The target was a VRR-NUC domain-containing protein from a marine sediment metagenome, possibly one domain of a longer chain. Its site combined helices, strands and loops, and the binder was an antibody Fv.

Target sequence: MATSKLREKQVEARIVKRAREHGGTAYKFTSPGRRAVPDRILVVPCFDMIPFVEAKRPGEVPTPSQEREHKKLRNAGAVVFVVDTYEKIDWMFEQLCNGACK

Starting design: VH: QVQLVQSGAEVKKPGASVKVSCKASGYSLTDYEENWVRQAPGQGLEWMGWINPEANFRNYAQKVQGRVTMTADTSTSTAYMDLRSLRSDDTAVYYCARSPGPEETFGGGGLDVWGQGTTVTVSS VL: DIVMTQTPLSLSVTPGQPASISCKSSQSLLRKKSRHYLYWYLQKPGQPPQLLIYEASNRASGVPDRFSGSGSGTDFTLKISRVEAEDVGIYYCMQRRFKPVTFGQGTKVEIK

All structures and binding effects described here were predicted by computation, not measured. Numbering runs sequentially along each chain. Binder residues are marked VH or VL, and unmarked residues are the target's.

Round 1 put valine in place of VH Ala55 and glycine in place of VH Phe57, both in CDR-H2. The alanine had a backbone-to-backbone hydrogen bond with Val80 and lay against Phe81, while the phenylalanine covered Met49, Val79, Phe81, Gln95 and Leu96. The predicted effect was strongly negative, and no reliable complex emerged. Glycine probably left that largely nonpolar patch uncovered, though valine may also have crowded the strand.

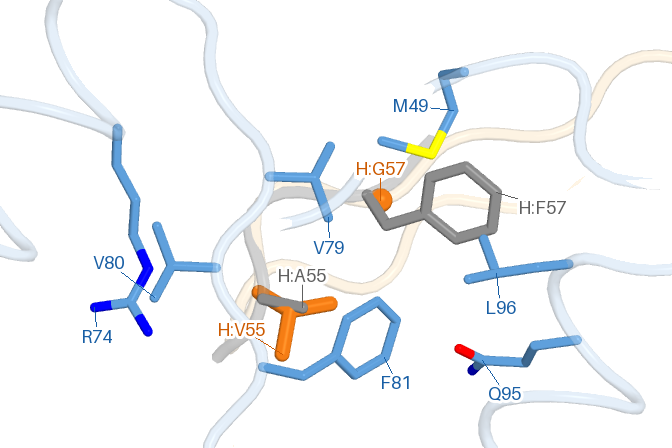
Valine at VH 55 and glycine at VH 57 near Val80 and Phe81, with old side chains gray, new ones orange and target residues blue. These views use one predicted model apiece and draw its polar contacts as dashes; the text follows the consensus of the predictions, so the two can differ.

Round 2 tried aspartate in place of VH Glu33 and tyrosine in place of VH Asn59, which had hydrogen-bonded to Gln95 and Asn98 respectively. The predicted effect was neutral, so the starting design remained the current lead. Tyrosine kept the Asn98 bond, while the shorter aspartate only grazed Trp91. VH Asn52 also lost its Gln95 bond, suggesting some tolerance in this polar network.

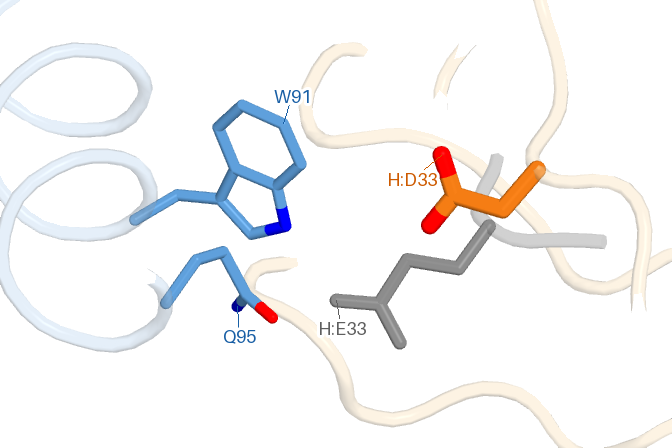
Aspartate at VH 33, with Trp91 and Gln95.

In round 3 came phenylalanine in place of VH Ala55, beside Val80 and Phe81, and leucine in place of VH Pro100, which had brushed Trp91. The predicted effect was sharply negative. The ring kept the backbone bond and reached Val82 and Trp91, but the binder shifted, losing bonds to Gln95 and Lys88. The added bulk may have displaced it.

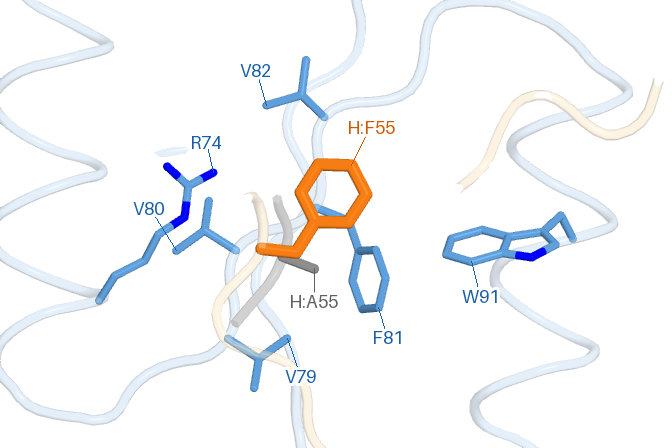
Phenylalanine at VH 55, with Val80, Phe81, Val82 and Trp91.

Round 4 combined aspartate in place of both VH Glu33 and VH Phe57 with lysine in place of VL Arg97. The originals had bonded to Gln95, covered the nonpolar patch and skimmed Asn98 and Gly99, respectively. A large negative effect was predicted, with no dependable pose. Since aspartate at VH 33 had been tolerated, burying a charge at VH 57 was the likelier problem.

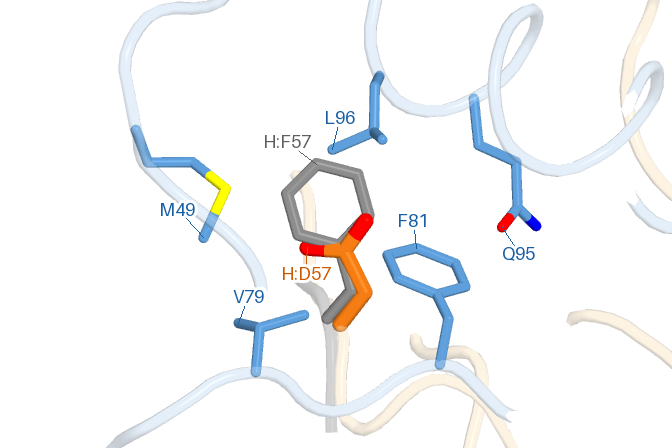
Aspartate at VH 57, overlaid on the earlier pose near Met49, Phe81 and Leu96.

Round 5 used glutamine in place of VH Trp50, serine in place of VH Gly101 and leucine in place of VL Lys99. These had rested on Gln95, brushed Trp91 and lain against Asn98, respectively. The predicted effect was heavily negative. Leucine still met Asn98, but glutamine scarcely reached Gln95, so losing the broad tryptophan ring plausibly contributed.

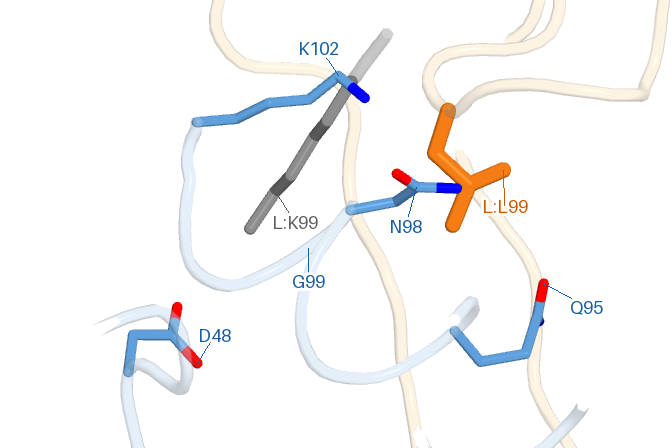
Leucine at VL 99, with Gln95, Asn98 and Gly99.

For round 6, the mutations were methionine in place of VH Pro102, a CDR-H3 residue against Lys88 and Trp91, and serine in place of VL Lys99, beside Asn98. Their predicted effect was strongly negative. Methionine additionally reached Phe81 and serine hydrogen-bonded to Asn98, but bonds to Gln95 disappeared. Proline's rigidity may have mattered more than extra reach.

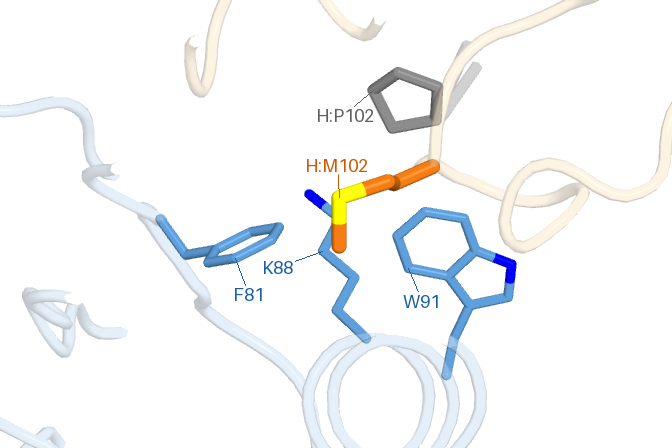
Methionine at VH 102 near Phe81, Lys88 and Trp91, with the old binder superimposed.

Round 7 placed threonine in place of VH Glu54 and arginine in place of VH Ala55, the strand contact. The glutamate had a salt bridge to Lys88 and a backbone hydrogen bond to Arg74. The prediction was a large negative effect, without a credible pose. Exchanging an acid for a nearby base probably suited these positive neighbours poorly.

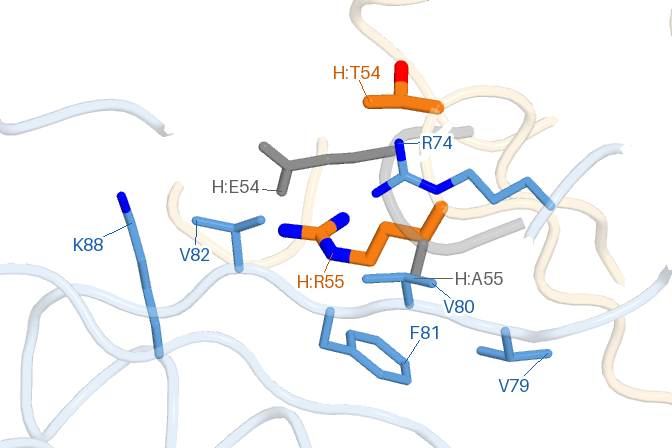
Threonine at VH 54 and arginine at VH 55, near Arg74, Val80 and Lys88.

Round 8 tested aspartate in place of VH Asn52, a Gln95 partner, and arginine in place of VH Gly109, which had no stable contact. The predicted effect was negative. Aspartate lay against Trp91 instead, and arginine found no partner. Unlike asparagine, aspartate cannot donate a side-chain hydrogen bond, which may have upset the arrangement around Gln95.

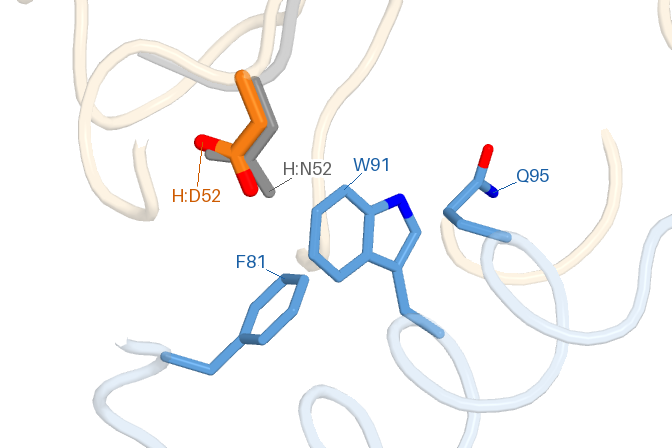
Aspartate at VH 52, with Phe81, Trp91 and Gln95.

Round 9 brought leucine in place of VH Pro102, against Lys88 and Trp91, and glutamine in place of VL Lys99, against Asn98. The predicted effect proved steeply negative. Leucine touched Phe81 and Trp91 and glutamine bonded to Gln95, but the binder moved and its VH bonds to Gln95 broke. As in round 6, either mutation could have been responsible.

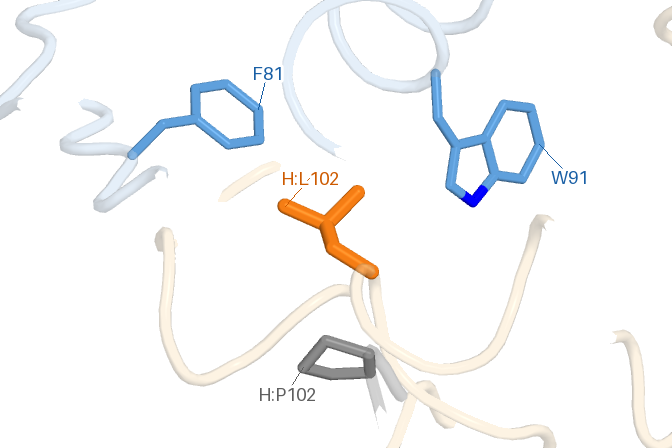
Leucine at VH 102 near Phe81 and Trp91, with the old binder superimposed.

Round 10 had tyrosine in place of VH Ala55 and glutamine in place of VH Phe57, the neighbours sharing Phe81. The predicted effect was strongly negative, and the complex could not be placed reliably. Tyrosine was probably too bulky beside the strand, or glutamine too polar for the patch.

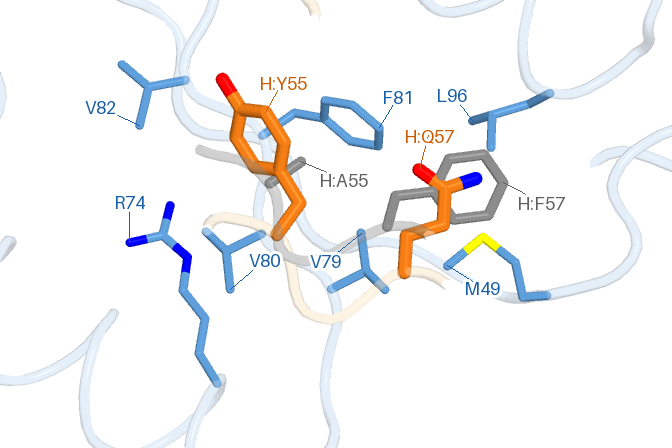
Tyrosine at VH 55 and glutamine at VH 57, near Val79, Val80 and Phe81.

Round 11 tried arginine in place of VH Tyr32, which had grazed Trp91, and serine in place of VL Arg31, which had no lasting contact. The predicted effect was positive, and this design became the current lead. The new arginine made only glancing contacts, but serine settled against Lys102, VL Lys32 formed a backbone bond with that residue, and VH Asp31 gained a salt bridge to Lys88. Removing a positive charge may have let CDR-L1 approach Lys102, though neither mutation was tested alone.

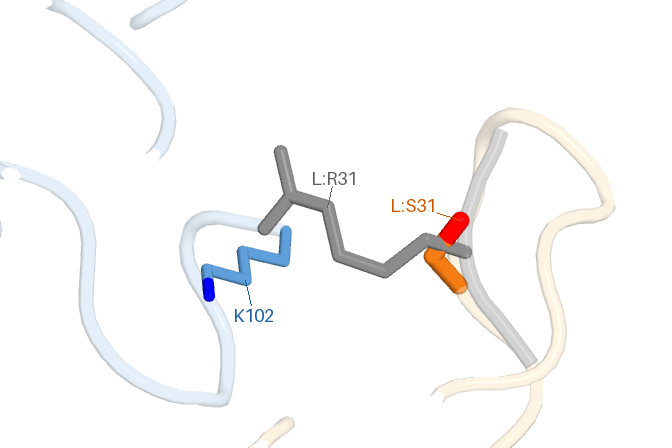
Serine at VL 31 beside Lys102, with the old binder superimposed.

Round 12 paired aspartate in place of VH Asn52, the Gln95 partner, with phenylalanine in place of VH Pro102, now against Glu87, Lys88 and Trp91. A large negative effect was predicted. The ring kept proline's neighbours, but aspartate left Gln95, and VH Asp31 and VH Glu54 lost their Lys88 salt bridges. Added bulk may have disturbed that lysine.

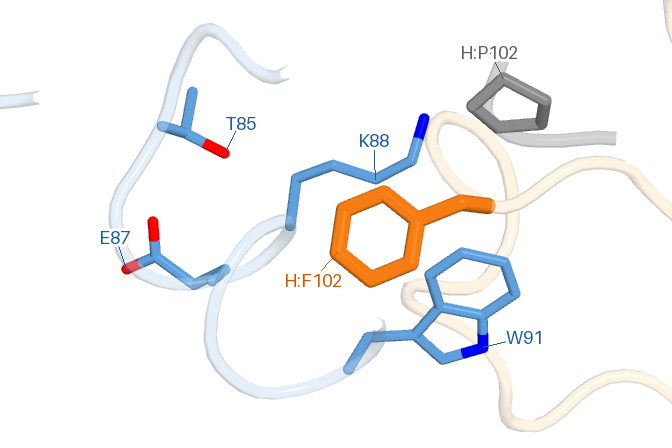
Phenylalanine at VH 102 near Glu87, Lys88 and Trp91, with the old binder superimposed.

Round 13 introduced lysine in place of VH Asn56, methionine in place of VH Phe57 and phenylalanine in place of VH Gly107. The asparagine had bonded to the backbones of Arg74 and Ala78, the old ring had covered the nonpolar patch, and the glycine had no steady partner. The predicted effect was positive, making this the current lead. Lysine lay along Arg74 without those bonds, methionine still covered Val79, Phe81 and Leu96, and the new ring rested on Asp90, Trp91 and Glu94. That added helix contact plausibly helped, but its contribution was not isolated.

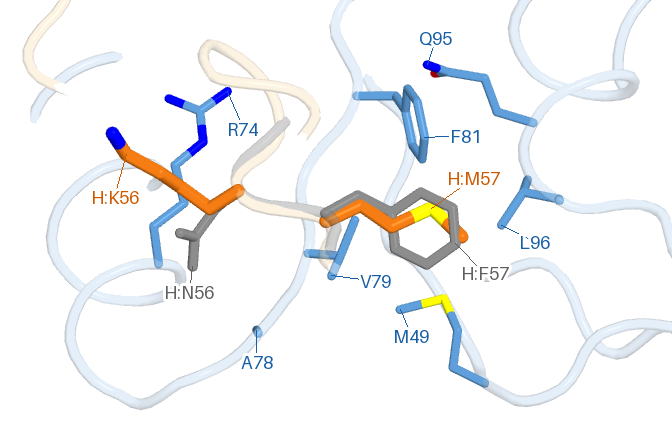
Lysine at VH 56 and methionine at VH 57, with Arg74, Val79, Phe81 and Leu96.

In round 14, serine went in place of VH Glu33, arginine in place of VH Gly108 and threonine in place of VL Ser31. The originals had bonded to Gln95, brushed Trp91 and rested on Lys102, respectively. The predicted effect was negative. Serine kept the bond and arginine met Glu94, but threonine left Lys102 and VH Phe107 lost Asp90 and Trp91. A side chain at VH 108 may have dislodged the neighbouring ring.

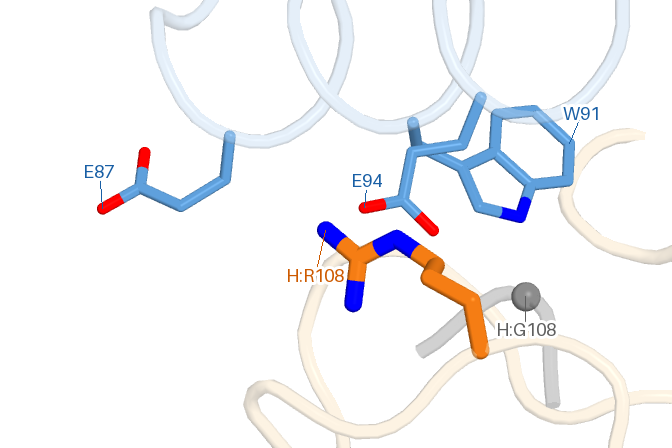
Arginine at VH 108, with Glu87, Trp91 and Glu94.

Round 15 put aspartate in place of VH Asn52, valine in place of VH Ala55 and alanine in place of VH Met57, altering the partners of Gln95, the strand and the nonpolar patch. The predicted effect was severely negative, with no trustworthy pose. Alanine was probably too short to cover the patch, and both other mutations had accompanied earlier losses.

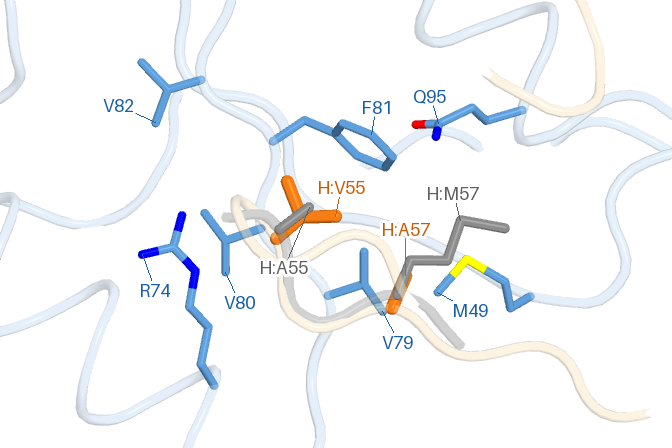
Valine at VH 55 and alanine at VH 57, overlaid on the earlier pose near Val79, Val80 and Phe81.

Round 16 used threonine in place of VH Gly101, valine in place of VL Arg97 and proline in place of VL Phe98. The glycine had grazed Trp91, the arginine had hydrogen-bonded to the backbones of Gly99 and Lys102, and the ring had rested on Gly99. The predicted effect was strongly negative, leaving the pose uncertain. Valine lacks arginine's side-chain donors, and proline may have distorted CDR-L3.

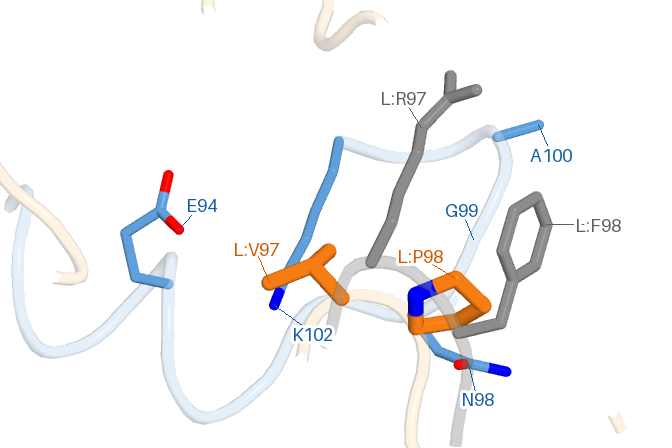
Valine at VL 97 and proline at VL 98, overlaid on the earlier pose near Gly99 and Lys102.

Round 17 tested tyrosine in place of VH Asp31, phenylalanine in place of VH Pro100 and arginine in place of VL Lys99. The aspartate had paired with Lys88, the proline had skimmed Trp91, and the lysine had engaged Asp48 and Asn98. A large negative effect was predicted, and no convincing complex formed. Arginine preserved the charge, so the missing acid or altered CDR-H3 shape seemed likelier causes.

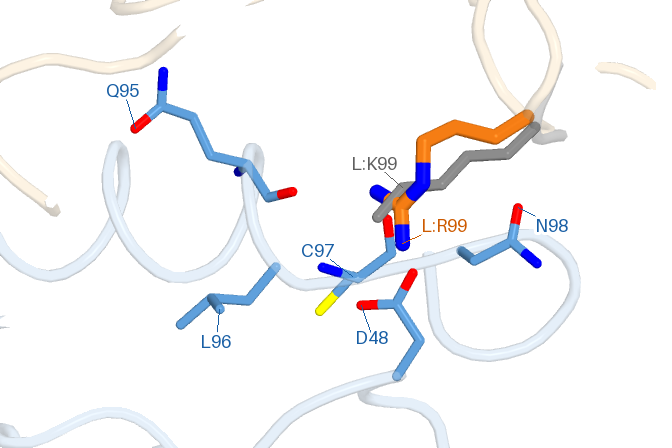
Arginine at VL 99, overlaid on the earlier pose near Asp48 and Asn98.

Round 18 combined valine in place of VH Ala55, on the strand, aspartate in place of VH Gly108, which had brushed Trp91, and asparagine in place of VL His36, which had no stable contact. The predicted effect was strongly negative. Valine kept the Val80 bond and added Val79, but aspartate sat near Glu94 and VH Asp31 lost its salt bridge. Charge repulsion and crowding could both have contributed.

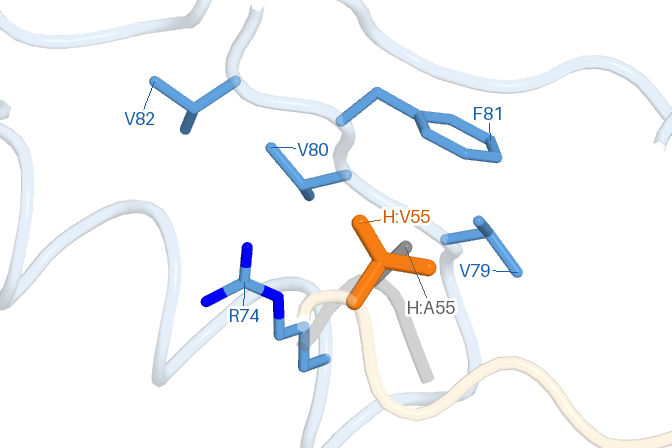
Valine at VH 55, with Val79, Val80 and Phe81.

The best design was that of round 13, carrying VH Arg32 and VL Ser31 from round 11 along with VH Lys56, VH Met57 and VH Phe107. Its predicted binding was far better than the start's, with a confidently modelled interface.

Final design: VH: QVQLVQSGAEVKKPGASVKVSCKASGYSLTDREENWVRQAPGQGLEWMGWINPEAKMRNYAQKVQGRVTMTADTSTSTAYMDLRSLRSDDTAVYYCARSPGPEETFFGGGLDVWGQGTTVTVSS VL: DIVMTQTPLSLSVTPGQPASISCKSSQSLLSKKSRHYLYWYLQKPGQPPQLLIYEASNRASGVPDRFSGSGSGTDFTLKISRVEAEDVGIYYCMQRRFKPVTFGQGTKVEIK

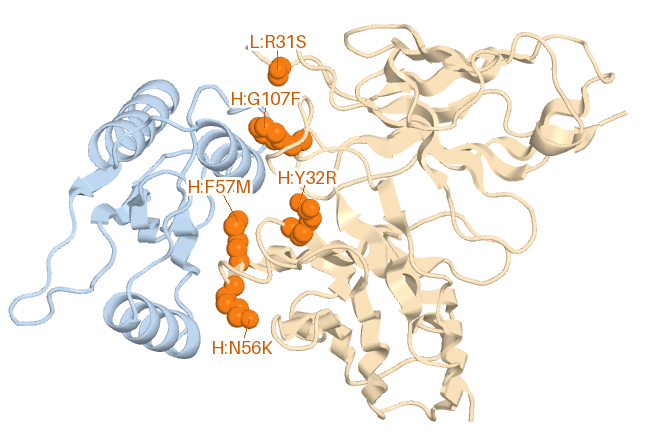
The whole final complex, with the target pale blue, the binder pale orange and side chains differing from the start as orange spheres.

For this target, the predictions favored a small residue at VH 55, backbone-bonded to Val80, and a sizeable nonpolar one at VH 57 over Val79, Phe81 and Leu96. On the helix, they favored acids at VH 31 and VH 54 for Lys88, proline at VH 102 and an aromatic ring at VH 107 against Trp91, and VH Trp50 and VH Asn52 at Gln95. The target's tail was best met by VL Ser31, VL Arg97 and VL Lys99, with backbone bonds to Asn98, Gly99 and Lys102.

The predictions disfavored bulk at VH 55 or VH 102, tiny or polar residues at VH 57, aspartate at VH 52 and charged replacements for VH Gly108. Because mutations always came in groups, these preferences remained inferences.